# Reading a minibinder's interface with an NTF2 family protein

The target is a nuclear transport factor 2 (NTF2) family protein from Pseudomonadota bacteria. The site considered here brings together part of a helix, several strands and the loops around them.

Target sequence: MSSELPDCVARYFAADDTTDDRDLAACFSDDVRIHDEGGEHHGTAAALAWWHAARRRYDFHAEPREVQQDADRLTVRAQVTGTFPGSPIMLDHVFTLRGGRIAALAIG

The starting design is a minibinder of 79 residues: SPAEDDELVLAIARELMPPEEFERFEFFFRHDGYAVRMGFRNQVERGLIATREQAVEFVERAVALFRILERKERARRAR

Folding the sequences together gives this model.
Amino acid sequence: MSSELPDCVARYFAADDTTDDRDLAACFSDDVRIHDEGGEHHGTAAALAWWHAARRRYDFHAEPREVQQDADRLTVRAQVTGTFPGSPIMLDHVFTLRGGRIAALAIG
Amino acid sequence: SPAEDDELVLAIARELMPPEEFERFEFFFRHDGYAVRMGFRNQVERGLIATREQAVEFVERAVALFRILERKERARRAR
């Protein structure tokens, strides 16, 4: 599964509490946009803050299960685990890629 | 529907806690409770929650999580 993912997306999913923030930030374009039901986040600093907040609140971990690519759009259906009731759940992670980096991510 | 699922969670939670706590739970659920909303909707969609008893069991866990998160937040503010 992970060998089928573009490098920036594979590195995004592999990131954990031992990952240097600079390595995680390198997965994103400078102007990255992240959308989840809780709101929108713009730029690498906001994306990092969002990533850390999600992990802090629910101890989130996402494991890619299915991949569908259409041009620069990559949909990864991932199994998300955490401390929330109903864990695990399946969520679609829709990546838009640009220049080998994540330019947009929508989760839902 | 997702809106009906959300309202069922809130209706059950209202029965499980004092009114003042419920007001805080509802705010959490609507603004910070994405994982709880999606977890419930997902289990209903897949048939894992089909009865009120199963829904109540889910909401009891959601309330327990909410109380843990509130305790963590109070501890952070007291520092």

On the target, Arg57 and Tyr58 lie in a helix, Ile89 to Leu91 in a strand, and Glu37 and Phe84 to Gly86 in loops. The binder faces them with its second and third helices. Each trial makes one or more substitutions in the binder and compares the variant with the running best, initially the starting design. All structures and binding effects here are computed, and confirming them would take experiments.

## The target's Ile89 strand and Arg57 helix

Trial 1 pairs N42Q in helix 2 with A62L in helix 3. Asn42 rests against the target's Ile89, while Ala62 only grazes its Pro85. The model says the pair greatly strengthens the interface, and the variant becomes the running best. Gln42 keeps the Ile89 contact and adds a hydrogen bond to the backbone of target Met90. Leu62 still only grazes Pro85, and binder Val36 loses its packing there. Glutamine's extra methylene plausibly brings its amide within reach of the strand, though the two substitutions cannot be credited separately.

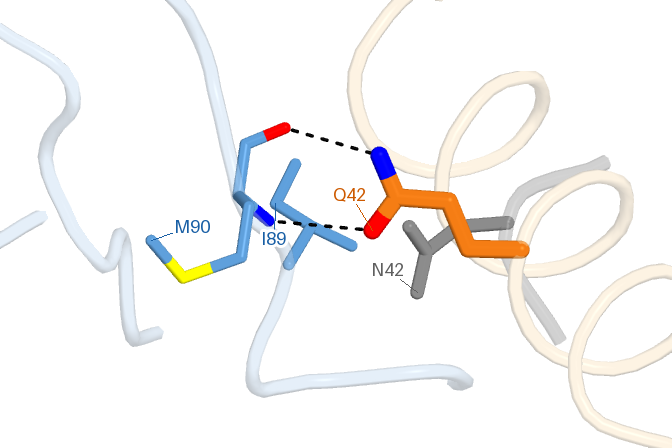
N42Q beside target Ile89 and Met90, with the old side chain in gray, the new one in orange and the target's residues in blue. These views use one predicted model apiece and draw its polar contacts as dashes; the text goes by what most predictions agree on, which may be fewer bonds.

Trial 2 makes D32E in helix 2, where Asp32 lies against the target's Arg57 and forms a salt bridge with it. Under this variant, interaction with the target is predicted to be essentially unaffected, so Asp32 stays. Glu32 makes the same contacts, suggesting that the flexible arginine can meet a carboxylate at either length.

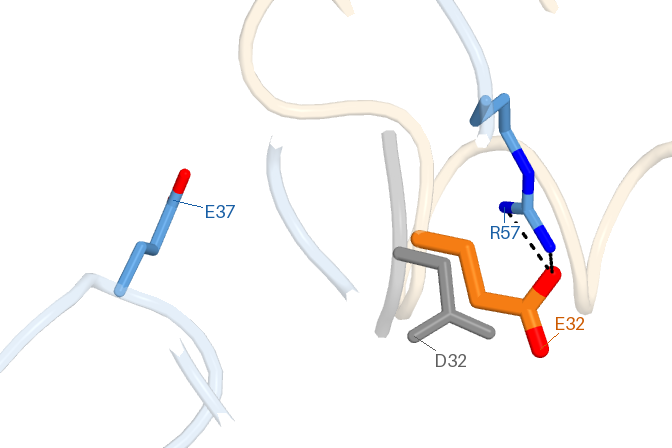
D32E with target Glu37 and Arg57.

Trial 3 combines D32L with L65A. Asp32 pairs with target Arg57, and Leu65 in helix 3 sits against target Tyr58, Phe84 and Pro85. Predicted affinity falls sharply relative to the running best, and both substitutions are dropped. The variant cannot be placed reliably on the target, so its contacts are unknown. Losing a charge pair, losing hydrophobic bulk, or both could be responsible.

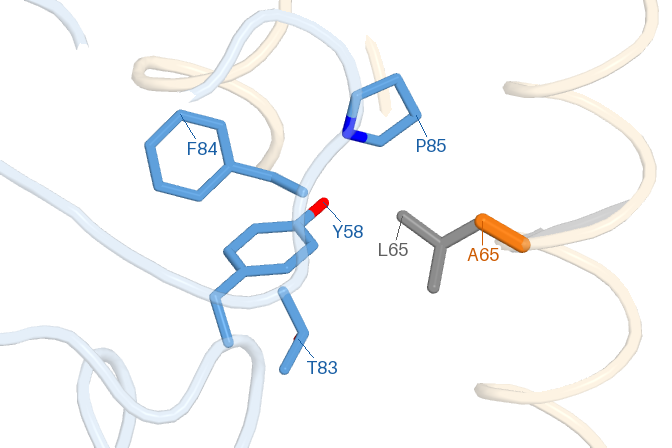
L65A with target Tyr58, Thr83, Phe84 and Pro85.

Trial 4 makes two changes to the binder, Q42R and L69Y. Gln42 touches target Ile89 and bonds to the Met90 backbone, while Leu69 in helix 3 leans on target Arg57. The computed outcome for binding is a steep decline, and neither is kept. No dependable bound arrangement emerges. Both new side chains are larger and might crowd the interface, but this trial cannot divide the blame.

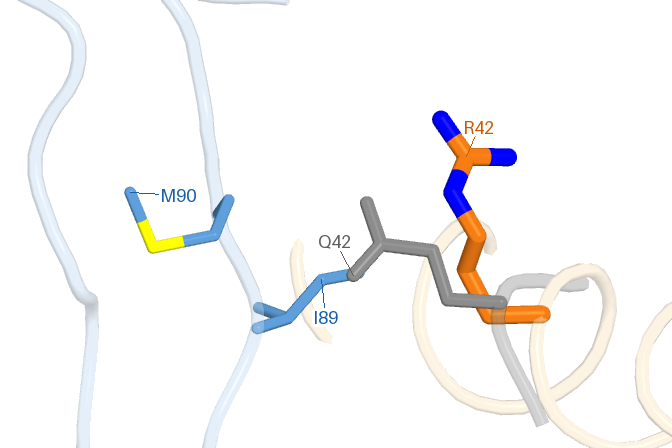
Q42R with target Ile89 and Met90.

## Along the target's Pro85 loop

Trial 5 introduces V36T in helix 2, where Val36 lightly brushes target Tyr58, Phe84 and Pro85. The modelled interface becomes neither clearly stronger nor weaker, and Val36 remains. Thr36 skims Phe84 and Pro85. With so little contact, exchanging a methyl for a hydroxyl on a similarly shaped side chain probably matters little.

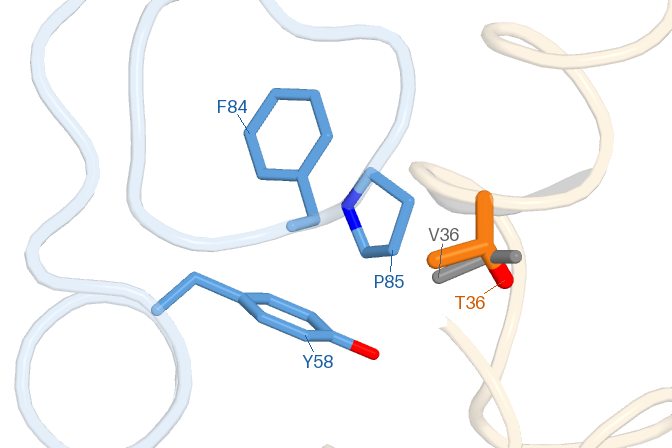
V36T with target Tyr58, Phe84 and Pro85.

Trial 6 tests G39H in helix 2. Gly39 makes only faint contact with target Pro85, Gly86 and Ile89. If histidine is introduced, the predicted verdict for binding is severe impairment, so glycine stays. The model finds no convincing placement for the variant. A likely reason is that the helix passes too close to the loop to admit a ring: a glycine with little contact does not necessarily mark spare room.

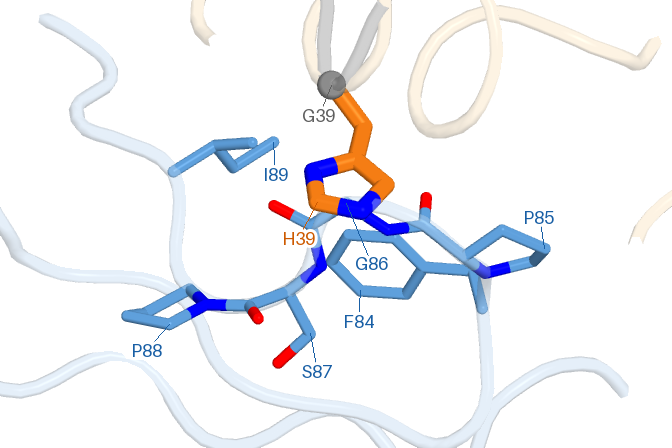
G39H, laid onto the earlier design's pose, with target residues Phe84 through Ile89.

Trial 7 makes Q42R alone, replacing the glutamine that contacts target Ile89 and the Met90 backbone just past the loop. The model says this greatly weakens the interface, and Gln42 is retained. Again no reliable complex results. Arginine may be too long, or its charge unsuitable, where a neutral amide fits. This substitution is enough to account for a loss like that in trial 4, leaving the effect of L69Y unknown.

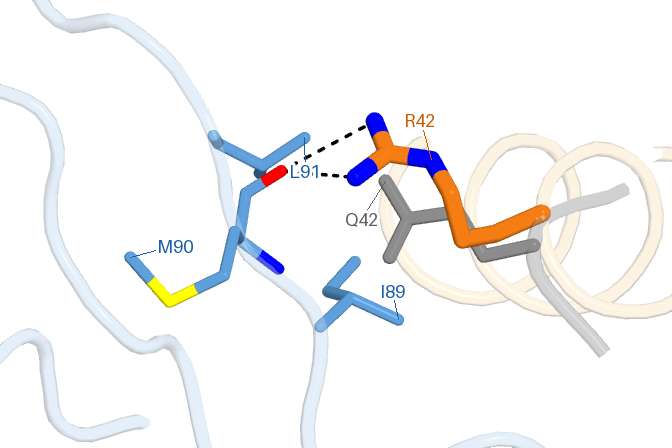
Q42R with target Ile89, Met90 and Leu91.

## The edges at target Tyr58 and Gly86

Trial 8 makes F28Y in helix 2, where Phe28 just reaches target Arg57 and Tyr58. Interaction with the target is expected to be about the same, and Phe28 stays. Tyr28 gains a hydrogen bond to Tyr58, but such a bond may only repay the cost of taking the hydroxyl away from water.

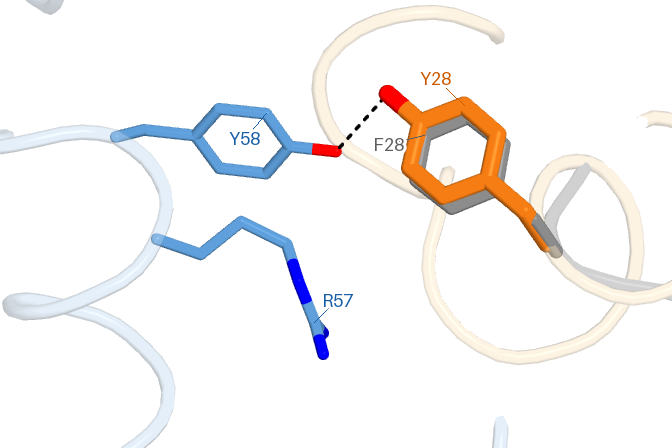
F28Y with target Arg57 and Tyr58.

Trial 9 combines F28M with F58L. Binder Phe28 grazes target Arg57 and Tyr58, while binder Phe58 in helix 3 covers target Pro85 and Gly86. With the running best as reference, computed affinity decreases, and the pair is set aside. Met28 has no lasting contact, and Leu58 reaches only Pro85. Binder Ala35 also loses target Tyr58, and binder Leu65 loses target Phe84. One or both aromatic rings may help seat the neighbouring side chains.

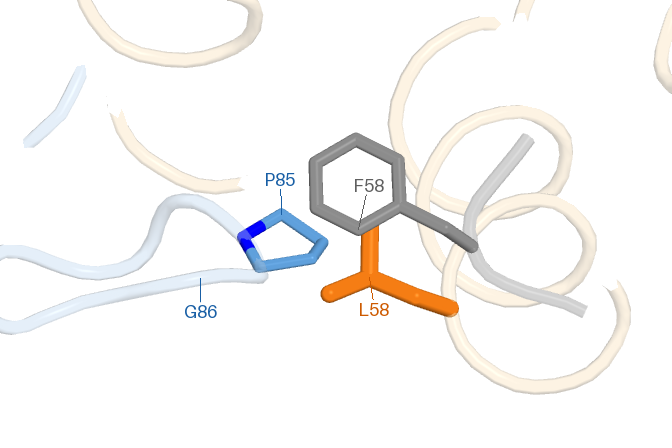
F58L with target Pro85 and Gly86.

Trial 10 brings D32W and Q43G to helix 2. Asp32 has its salt bridge to target Arg57, and Gln43 is in slight contact with target Gly86. The predicted outcome for binding is a decline, so the running best stands. Trp32 lies against Arg57 and has a backbone hydrogen bond to target Tyr58, but cannot form the salt bridge. Gly43 makes no consistent contact, and binder Phe58 loses Gly86. The cost could come from the missing charge, from glycine's tendency to loosen a helix, or both.

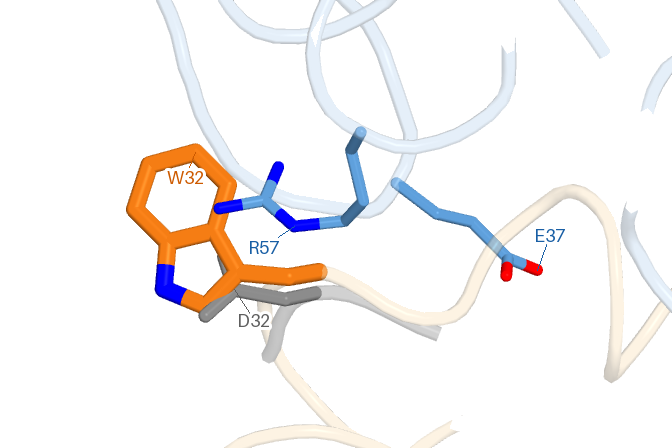
D32W with target Glu37 and Arg57.

## From the target's Glu37 loop to its aromatic patch

Trial 11 makes Y34L in helix 2, where Tyr34 presses on target Glu37, Leu91 and Gly108. Under Y34L the modelled interface becomes stronger, and this is the new running best. Leu34 keeps the Glu37 and Leu91 contacts and gains a backbone hydrogen bond to Glu37, although binder Asp32 loses its salt bridge to target Arg57. Removing the rigid ring may let the helix settle more comfortably against the loop.

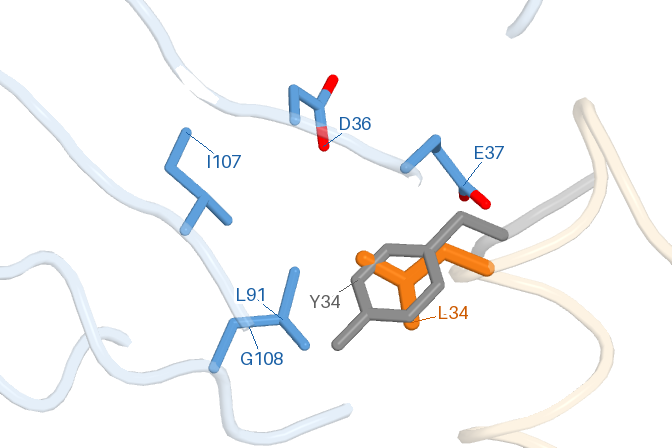
Y34L with target Asp36, Glu37, Leu91, Ile107 and Gly108.

Trial 12 tests L34R, replacing the leucine that now meets target Glu37 and Leu91. If it is introduced, the computed verdict for binding is no real change, and Leu34 stays. Arg34 preserves those contacts, including the backbone bond, and adds a salt bridge to target Asp36 and a hydrogen bond to the backbone of target Ile107. Desolvating and ordering a long charged side chain probably offsets these gains.

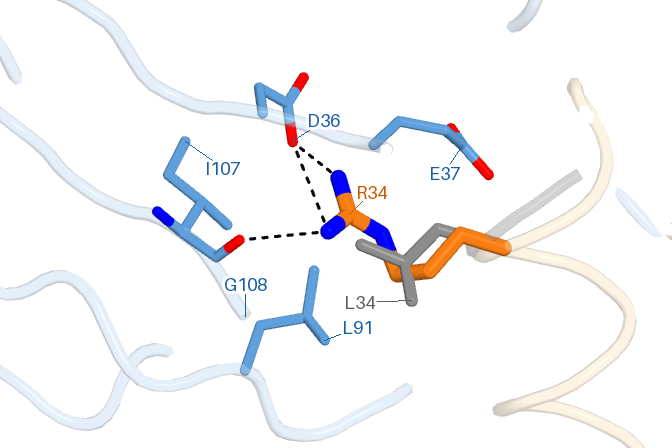
L34R with target Asp36, Glu37, Leu91, Ile107 and Gly108.

Trial 13 applies F28Y to the current running best, in which Phe28 only brushes target Tyr58. The model says the interface is left about as strong as before, so the substitution is not carried forward. Tyr28 again bonds to Tyr58, supporting the idea that this hydrogen bond brings little net benefit.

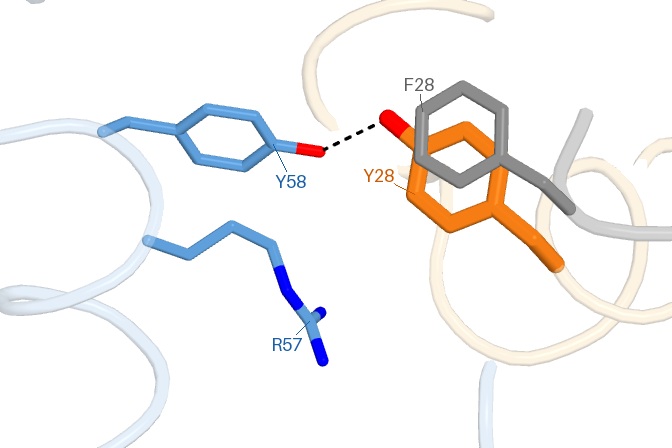
F28Y beside target Arg57 and Tyr58.

Trial 14 introduces A35F in helix 2. Ala35 touches the target's Tyr58, Phe60 and Phe84. Under this variant, interaction with the target is predicted to be favoured, and it becomes the running best. Phe35 keeps those aromatic partners and extends to target Val80, Ile89 and Leu91 in the strands. Binder Gly33 gains a backbone hydrogen bond to target Glu37, and binder Gln42 settles against target Met90, while binder Met38 loses Leu91. The ring appears to fill a hydrophobic pocket that alanine left partly empty.

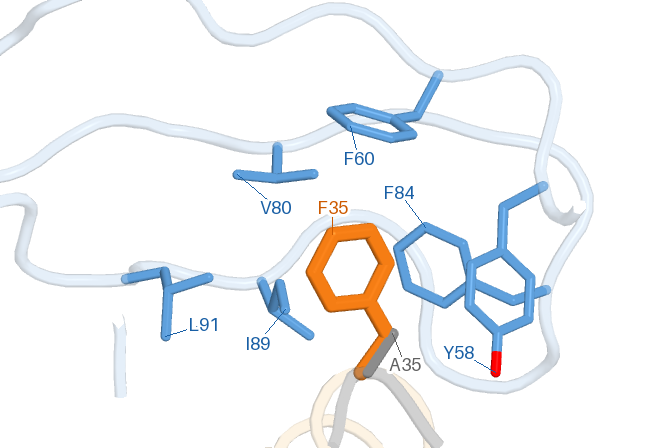
A35F with target Tyr58, Phe60, Val80, Phe84, Ile89 and Leu91.

## The target's loops at Gly86 and Glu37

Trial 15 makes Q43M, at a glutamine that scarcely reaches target Gly86. Predicted affinity increases over the running best, and Met43 is carried forward. It packs against Gly86, where a flexible nonpolar side chain may lie well on the exposed backbone. Contacts also shift farther away: binder Asp32 rests on target Arg57 and moves its backbone hydrogen bond from Arg57 to Tyr58. Binder Leu34 gains target Asp36, while it and Gly33 lose their backbone bonds to target Glu37. The benefit may therefore not be wholly local.

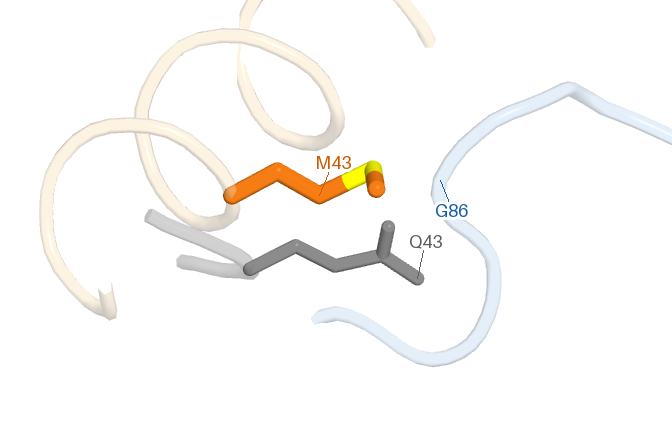
Q43M with target Gly86.

Trial 16 changes helix 2 by R41Y, where Arg41 forms a salt bridge with target Glu37. The modelled outcome for binding is a decline, and Arg41 stays. Tyr41 finds no stable partner on the target, and contacts rearrange around binder Asp32, Leu34 and Met38. The simplest inference is that a neutral ring cannot replace a positive charge beside this acidic loop.

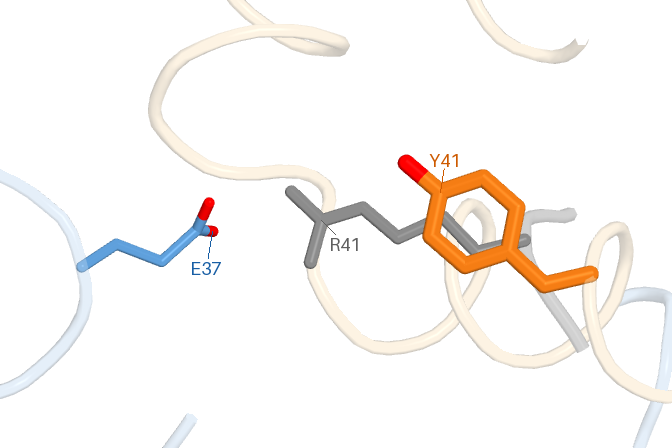
R41Y with target Glu37.

Trial 17 tests M43G, at the methionine lying against target Gly86. The interface is expected to become weaker, so Met43 is kept. Gly43 has no persistent contact. Binder Leu34 trades target Asp36 for Leu91, and binder Met38 and Arg76 lose target Gly108 and Arg56, respectively. Reduced packing and a less stable helix are both plausible causes, and they suggest that glycine may also have contributed in trial 10.

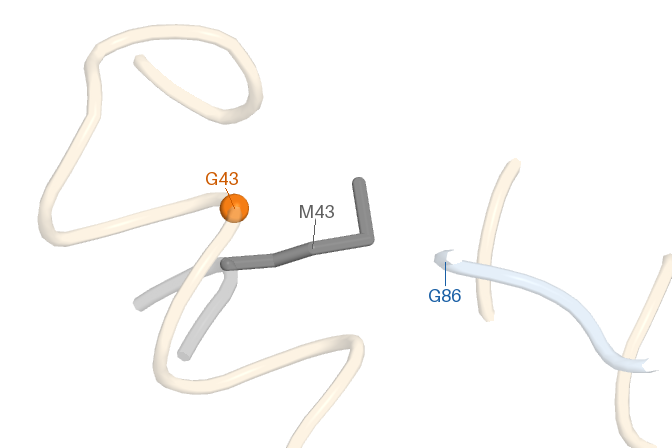
M43G with target Gly86.

Trial 18 makes L62F in helix 3, where Leu62 grazes target Pro85. With phenylalanine introduced, the predicted verdict for binding is no appreciable change, and Leu62 remains. Phe62 is just as marginal to the interface, which may explain the tolerance. Binder Phe28 and Val36 gain packing on target Arg57 and Pro85, respectively, while binder Met43 loses its packing on target Gly86, so these shifts may cancel.

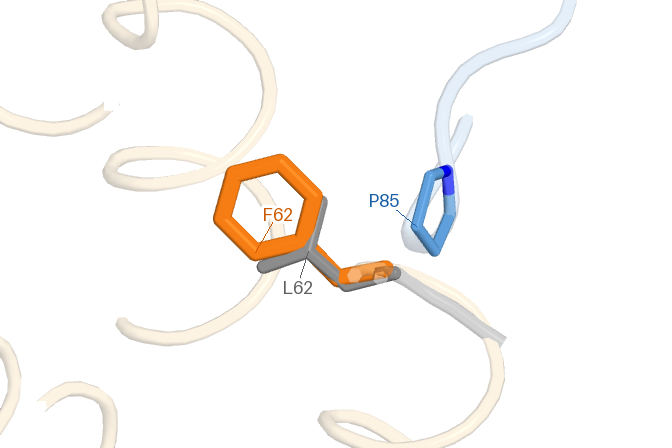
L62F with target Pro85.

## The whole interface

The best design overall is the variant from trial 15, carrying Y34L, A35F, N42Q, Q43M and A62L. It is predicted to bind far better than the start, and its interface is modelled with confidence.

Final sequence: SPAEDDELVLAIARELMPPEEFERFEFFFRHDGLFVRMGFRQMVERGLIATREQAVEFVERLVALFRILERKERARRAR

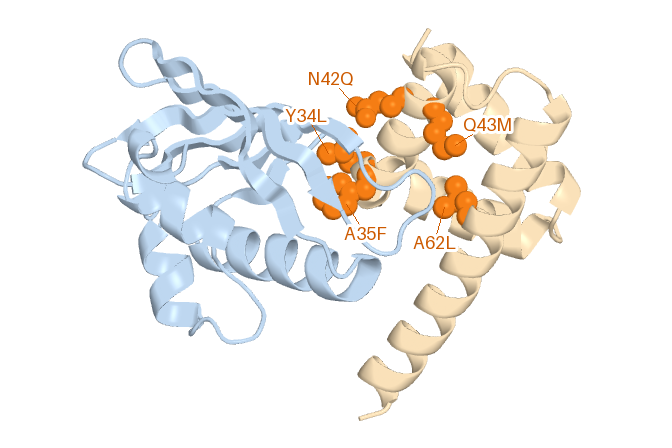
The whole final complex, with the target in pale blue, the binder in pale orange and the side chains that differ from the start as orange spheres.

The predictions favour a binder whose second helix carries most of the interface. At its centre, phenylalanine at position 35 fills the target's hydrophobic pocket between Tyr58, Phe84 and the strands. Binder Arg37 and Arg41 supply positive charge to target Glu37, though only Arg41 is tested. Glutamine at 42 offers a neutral amide to the target's Met90 backbone, and methionine at 43 does better than glutamine or glycine beside target Gly86. At 34, leucine is preferred to tyrosine, and arginine serves about as well as leucine.

Either acidic residue suits position 32, opposite target Arg57. The hydrophobic Phe58 and Leu65 of binder helix 3 appear worth keeping, although that evidence comes from paired substitutions. The predictions disfavour histidine in place of Gly39, arginine at 42, tyrosine at 41 and glycine at 43. They are largely indifferent to conservative changes at 28, 36 and 62, and added polar contacts at 28 or 34 bring no clear gain in predicted binding.